Q: Which surface of the target, SsrA-binding protein from Parvibaculum lavamentivorans, does this three-helix minibinder cover?

The target sequence is: MSSKSGGAKKKAGDGRKIIADNRKARFNYSIGETFEAGIELKGSEVKSLRTGQGSLNEAYAQVTRTGEVMLVNAYIPIYLQANQFNHETRRPRKLLLHKREIEKLAAAVQRQGMTVVPLRMYFTDKGRVKVEIGLAQGKKLADKRETLKERSWERDKARLMREKG

The starting binder is: MSEEERIERIKRLLRELLRELLEEYGIEVDDLESIEEDISSKYEEEGLEEAIDFIYFVVKEEQ

The predicted pose of the binder on its target:
């Protein structure tokens, strides 16, 4: 065990301590407007995130018919010390946003091609957990490749294609 | 070589590619294991080309 890098992330420029970073979403989607949301967590979930990592890679946010925003399928590891009072790792969790923000998200989701994706989860400098969410549209394959034009990319791809067997 | 062994060899090569590129561009990351897990799952779900595309995306984003 050489380091604790998995438990503590490089802080963002505003003092955030990143505990999950959804790079796949930024790769797969064109991200428009972003919002900072609070998140309703159980005590075991907060304790888990202080010593470990969560994951947003399979998560998305839904605006419910009752006007709530739910973070679905985000992973928070169990906290072993909590035993029978533990959380379900991928339970839906309520995101806390201003009413105007919820209305803006709801309107954007009703448009074809838009989804709400979580981008980062972090502790603020005050110790609260926040989730950055963004309005997303899918990227086309050509758009992805246009940002990746490197001569070494082609060489590395050819090398690895030979090794796939 | 079994298919499982071939898959694990390719994952190792993808991790090596990431590390080579980070070193070449002088990039340090705090979450290397997380990035490597993302690369492995990209390979399993989307194939080799998509995994390589993702590696280069990560490197460019960190620059």
């Amino acid at each position: 065990m050489s380091s604790k890098s998995g438990g503590a992330k490089k802080k963002a420029g505003d003092g955030r301590k990143i505990i999950a970073d959804n790079r796949k979403a930024r790769f797969n989607y064109s991200i428009g407007e972003t919002f900072e949301a609070g998140i309703e967590l159980k005590g075991s979930e907060v304790k888990s995130l202080r010593t470990g990592q969560g994951s947003l890679n399979e998560a998305y946010a839904q605006v419910t018919r009752t006007g709530e925003v739910m973070l679905v399928n985000a992973y928070i590891p169990i906290y072993l010390q909590a035993n029978q009072f533990n959380h379900e790792t991928r339970r839906p969790r309520k995101l806390l946003l201003h009413k105007r923000e919820i209305e803006k998200l709801a309107a954007a989701v009703q448009r074809q091609g838009m989804t709400v994706v979580p981008l980062r989860m972090y502790f603020t400098d005050k110790g609260r957990v926040k989730v950055e969410i963004g309005l997303a549209q899918g990227k086309k394959l050509a758009d992805k490749r246009e940002t990746l034009k490197e001569r070494s990319w082609e060489r590395d791809k050819a090398r690895l294609m030979r090794e796939k067997g | 070589m079994s298919e499982e062994e071939r898959i694990e060899r390719i994952k190792r090569l993808l991790r090596e590619l990431l590390r080579e590129l980070l070193e070449e561009y002088g990039i340090e990351v705090d979450d290397l294991e997380s990035i490597e897990e993302d690369i492995s799952s990209k390979y399993e779900e989307e194939g080799l080309e998509e995994a390589i595309d993702f590696i280069y995306f990560v490197v460019k984003e960190e620059q």

A: It covers mainly two helical stretches of the target, R23 to N28 and L141 to K164. Both are rich in lysine and arginine, with hydrophobic groups such as F27, L148, W153 and L160 among the charges. All structures and outcomes here are predictions, and none rests on a binding measurement.

Q: What happens with the binder mutations S41->T + Y56->H?

A: The pair is predicted to be harmless, and the starting design remains the running best. Threonine keeps serine's hydrogen bond to the target's K24. The smaller histidine gives up tyrosine's contacts with the target's L148, E150 and S152, but still lies against W153 and hydrogen-bonds to D156, which may be enough.

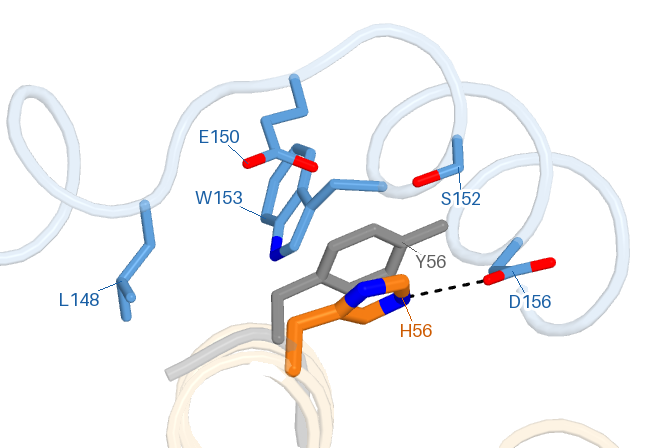
Y56->H beside the target's L148, E150, S152, W153 and D156, with the old side chain gray, the new one orange and target residues blue. Only one of the repeated predictions is pictured each time, with dashes for its possible hydrogen bonds; a bond that most other predictions lack is treated as absent in the text.

Q: How about L14->V + D38->E?

A: The modelled interaction gets much weaker, and no reliable binding arrangement emerges. In helix 2, D38 rests against the target's K24 and hydrogen-bonds to N57, a fit that a longer acid could upset. L14 only grazes the target's L160, but valine might disturb the binder's own first helix. Either could be responsible.

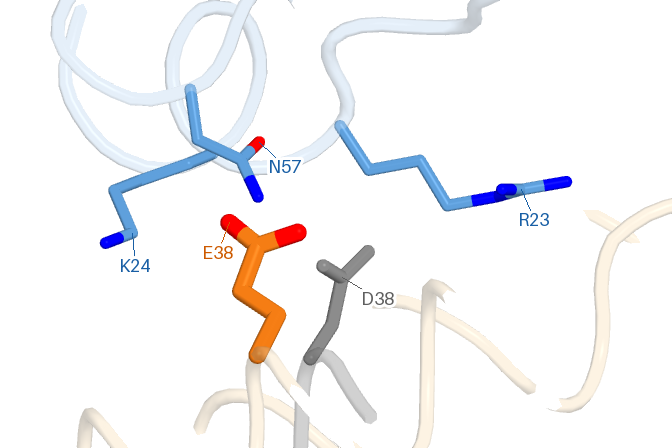
D38->E with the target's R23, K24 and N57.

Q: What does R6->M + L48->F do?

A: The modelled interaction is essentially unchanged, so neither is kept. Methionine loses arginine's contact with the target's K164, including a backbone hydrogen bond. In helix 3, phenylalanine keeps leucine's contacts with the target's L160 and M161 and also reaches K164. A loss and a gain may be cancelling.

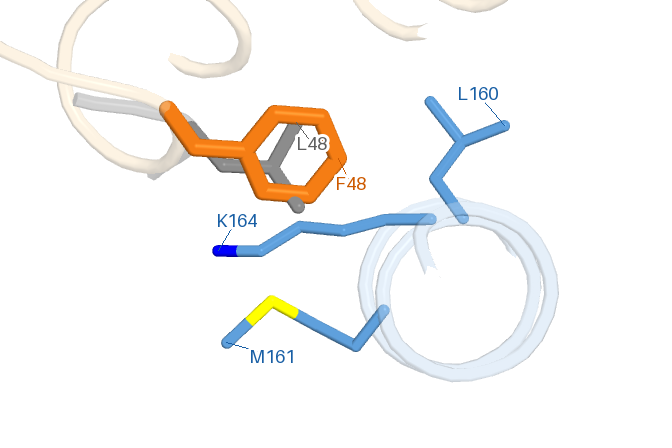
L48->F with the target's L160, M161 and K164.

Q: And E28->T + L48->F?

A: This variant is predicted to be helpful and becomes the running best. F48 again spreads across the target's L160, M161 and K164, this time with the binder's R6 retained. Position 28, in a binder loop, merely brushes the target's K10 before and K9 after. The larger hydrophobic surface is a plausible explanation, though L48->F is never tested alone.

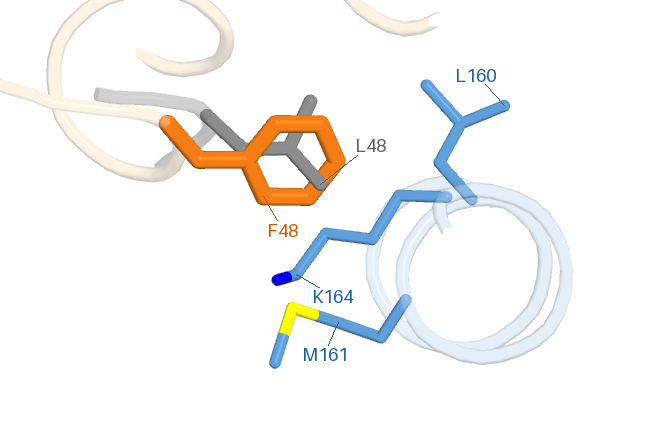
L48->F against the target's L160, M161 and K164.

Q: What comes of S34->D + K42->I in helix 2?

A: The modelled interaction gets stronger, and both mutations join the running best. Isoleucine gives up lysine's hydrogen bond to the target's N28 but stays against K24 and F27. Position 34 hardly meets the target's Q53 in either form. Removing a positive charge and adding a negative one may suit this basic surface, but their shares cannot be separated.

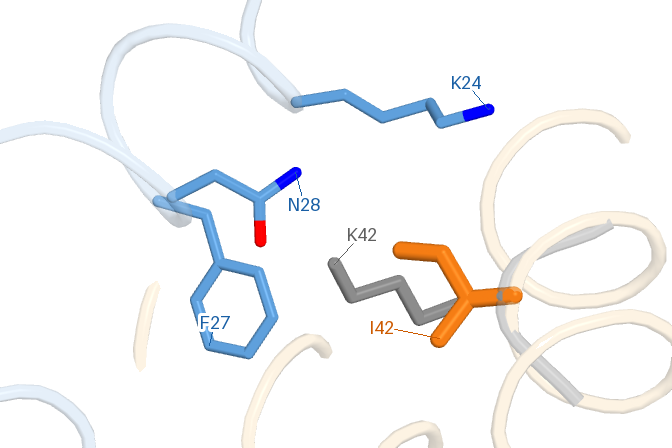
K42->I near the target's K24, F27 and N28.

Q: How does L17->Q + F54->L fare?

A: It is predicted to be very harmful, leaving the binder without a dependable placement. L17 in helix 1 lies against the target's D156 and L160, while F54 in helix 3 covers R23, K24 and F27. Making one polar and shrinking the other probably erodes hydrophobic packing on both target stretches.

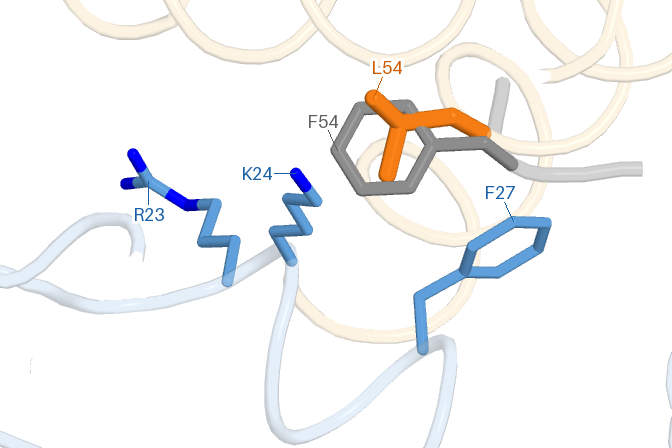
F54->L with the target's R23, K24 and F27.

Q: What about Y56->K + F57->E?

A: The modelled interaction becomes far weaker, and how the binder would sit is uncertain. Y56 contacts the target's S152 and W153 and hydrogen-bonds to D156 and the S152 backbone. F57 lies on the target's R26 and F27. Flexible, charged side chains presumably cannot replace both flat rings, even with opposite charges nearby.

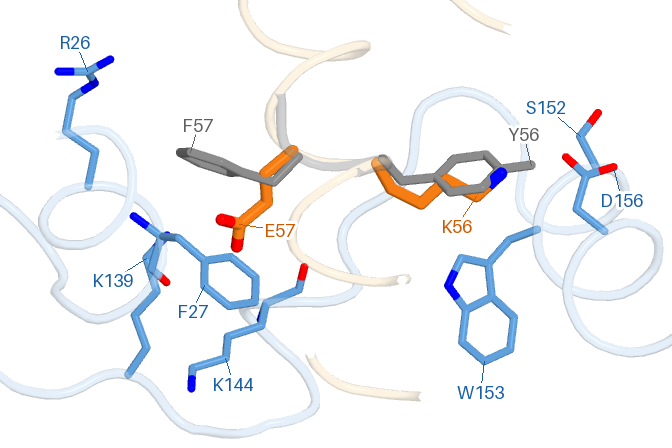
Y56->K + F57->E, overlaid on the earlier design's pose, with the target's R26, F27, K139, K144, S152, W153 and D156.

Q: Does Y25->S + E49->D change anything?

A: It is predicted to be harmless, and the running best stands. Neither residue at position 25 makes lasting contact with the target. In helix 3, the shorter D49 loses glutamate's salt bridge to the target's R145 but keeps the one to K157, which may suffice.

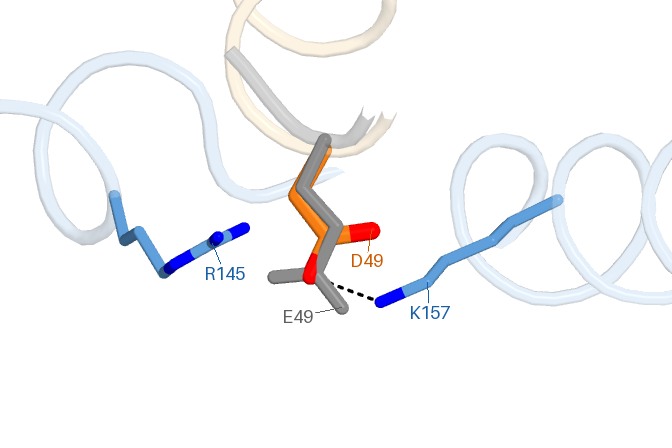
E49->D with the target's R145 and K157.

Q: What follows from R9->M + L21->I in helix 1?

A: The modelled interaction gets much weaker. R9 lies along the target's E163 and K164 and hydrogen-bonds to the E163 backbone, whereas methionine holds no steady contact. I21 loses leucine's faint touch on the target's D156, and the binder's Y56 also loses its hydrogen bond to that residue. R9 may be an anchor, though the branched isoleucine could also disturb helix packing.

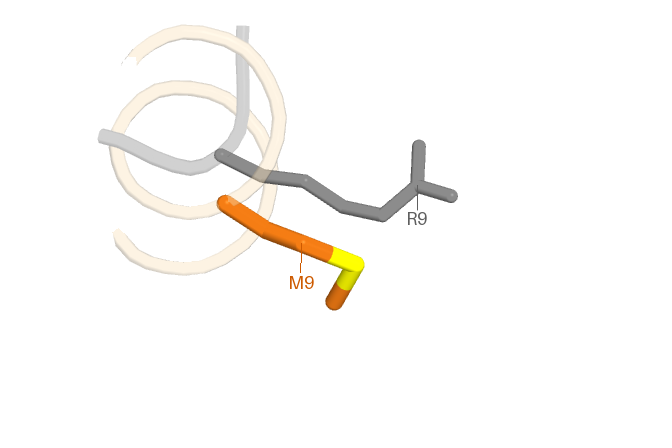
R9->M, with the old binder overlaid on the new pose and no target residue near enough to draw.

Q: And I42->R + F54->M?

A: A large predicted weakening follows, with no trustworthy model of the complex. Both original residues lie against the target's K24 and F27, and F54 also meets R23. Arginine returns a positive charge to a basic patch, while methionine removes a ring. Both variants that replace F54 fare badly, suggesting the ring matters, although each carries another mutation.

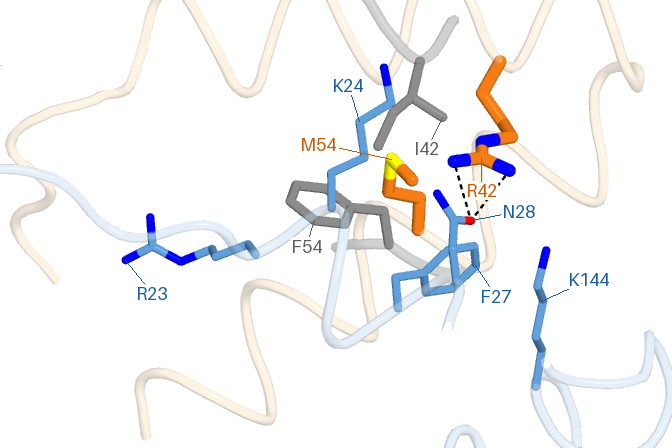
I42->R + F54->M with the target's R23, K24, F27, N28 and K144.

Q: What is the effect of E49->F + E50->Q in helix 3?

A: These are predicted to be severely harmful, and the binder finds no convincing position. E49 forms salt bridges with the target's R145 and K157, while E50 pairs with K144 and touches F27. Since aspartate is tolerated at 49, the loss of negative charge is a likely cause, though phenylalanine's bulk could contribute.

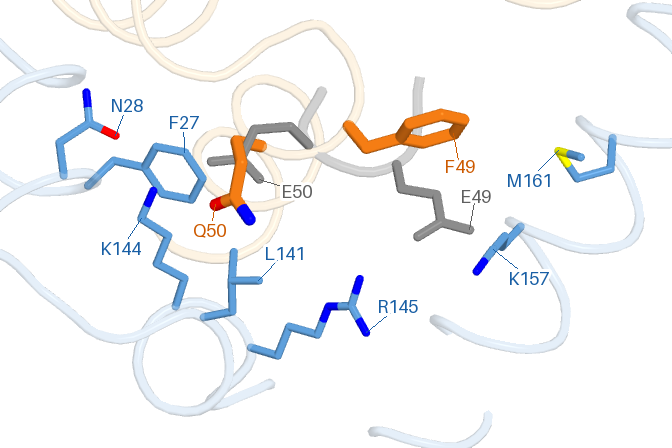
E49->F + E50->Q, overlaid on the earlier design's pose, with the target's F27, N28, L141, K144, R145, K157 and M161.

Q: How does E20->D + D53->N compare with the running best?

A: The modelled interaction stays about level, so neither is adopted. The shorter D20 in helix 1 loses the salt bridge to the target's R159. In helix 3, asparagine keeps aspartate's contact with the target's F27, drops its hydrogen bond to W153 and touches L148. Neither lost bond appears essential.

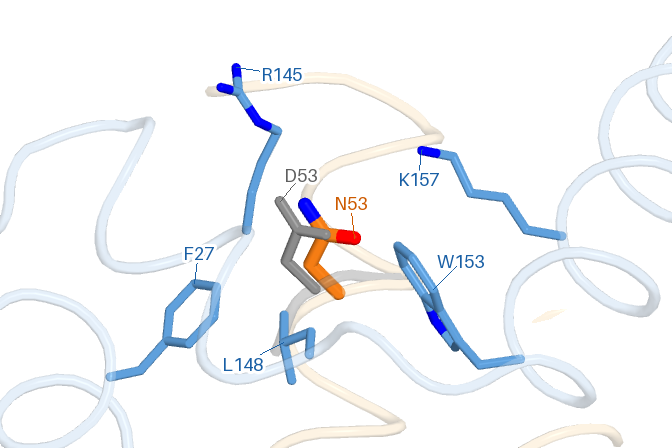
D53->N among the target's F27, R145, L148, W153 and K157.

Q: What does E46->Q + D53->M give?

A: The modelled interaction gets stronger, making this variant the running best. Methionine gives up the hydrogen bond to the target's W153 but nestles among F27, L141, K144, R145, L148 and W153. Those rings, leucines and long side-chain stems plausibly suit a flexible hydrophobic residue better than a short polar one. In helix 2, Q46 hydrogen-bonds to the target's N28, where glutamate had no stable contact, so both mutations may contribute.

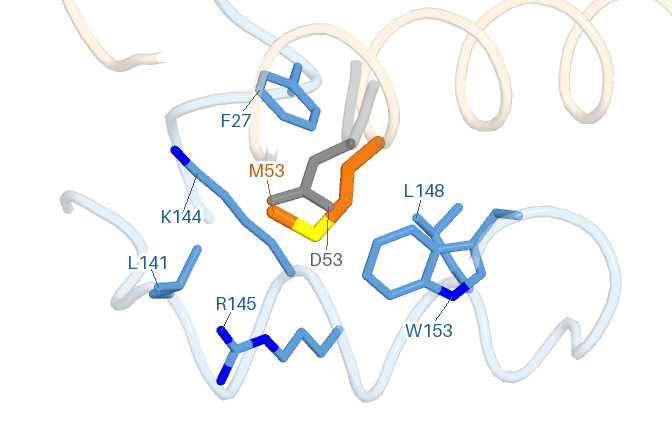
D53->M among the target's F27, L141, K144, R145, L148 and W153.

Q: What about I7->Q + Y25->R in helix 1?

A: They are predicted to be harmless, with no gain to carry forward. Position 7 has no regular target partner before or after. R25 makes a salt bridge to the target's E150 that tyrosine lacked, while the binder's I52 loses contact with the target's L160. An added charge pair evidently need not improve the prediction.

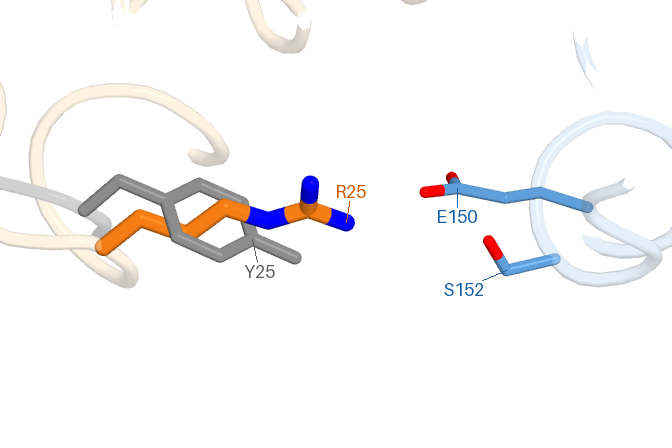
Y25->R with the target's E150 and S152.

Q: What happens with F57->I + E61->K in helix 3?

A: The modelled interaction gets far weaker. Isoleucine keeps the target's F27 and touches L148, but loses the ring's contact with R26. Lysine replaces E61's salt bridge to that same arginine with a nearby like charge. Both mutations thus undo contacts with R26, which probably explains the decline.

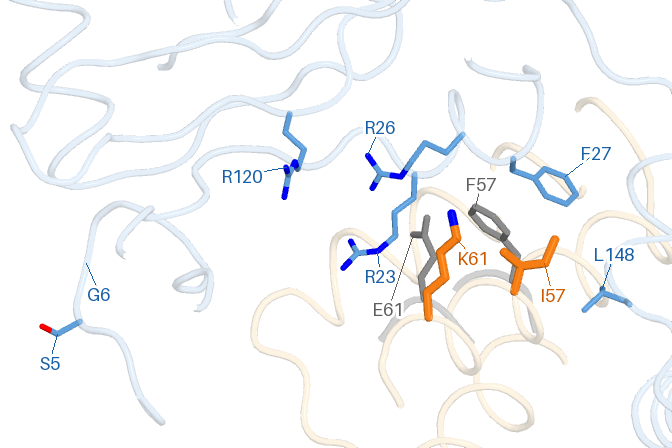
F57->I + E61->K with target residues including R23, R26, F27 and L148.

Q: And S41->R + E45->L in helix 2?

A: This pair is predicted to be harmful, though less drastically. Arginine gains a salt bridge to the target's E58, but trades serine's hydrogen bond to K24 for a like charge beside it. Leucine removes E45's unfavorable closeness to the target's E58 and gains no contact. Repulsion from K24 may outweigh the benefits.

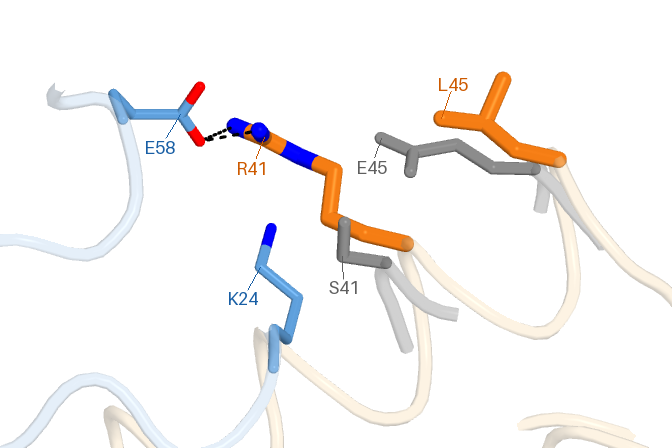
S41->R + E45->L with the target's K24 and E58.

Q: Which design comes out best overall?

A: It carries E28->T + S34->D + K42->I + E46->Q + L48->F + D53->M. Its modelled interaction is much stronger than the starting design's, and its interface is predicted with confidence.

Its sequence is: MSEEERIERIKRLLRELLRELLEEYGITVDDLEDIEEDISSIYEEQGFEEAIMFIYFVVKEEQ

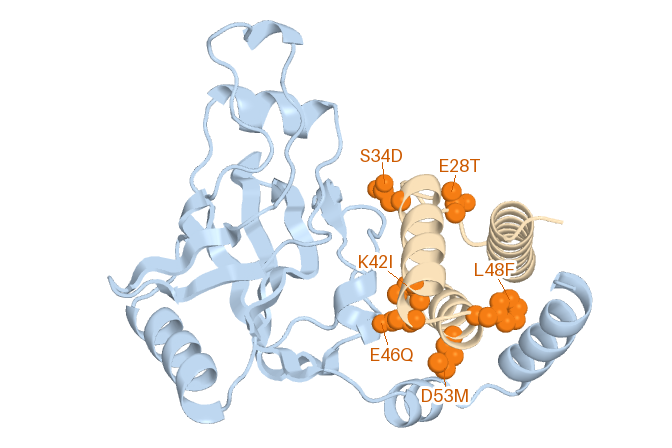
The final complex, with the target pale blue, the binder pale orange and side chains that differ from the start as orange spheres.

Q: What does this target want from a binder?

A: The predictions favor a hydrophobic center built mostly on helix 3, although paired mutations leave individual contributions uncertain. The binder's F54 and F57 supply rings against the target's R23 to F27 stretch, supported by I42. M53 bridges the target's F27 and the region around L148 and W153. F48, I52, L13 and L17 gather around the target's L160. Position 56 accepts tyrosine or histidine, each a ring able to hydrogen-bond to the target's D156.

Around that center, the predictions favor acids facing the target's positive charges: binder 49 toward K157, 50 toward K144 and 61 toward R26. They also favor keeping the binder's R9 near the end of the target's long helix, D38 beside N57, Q46 beside N28, and a small hydroxyl side chain at 41 beside K24.

They argue against removing the rings at binder positions 54 and 57, stripping the acids from 49 and 50 together, or placing positive charges at 41, 42 or 61. Even conservative changes such as L14->V + D38->E call for caution.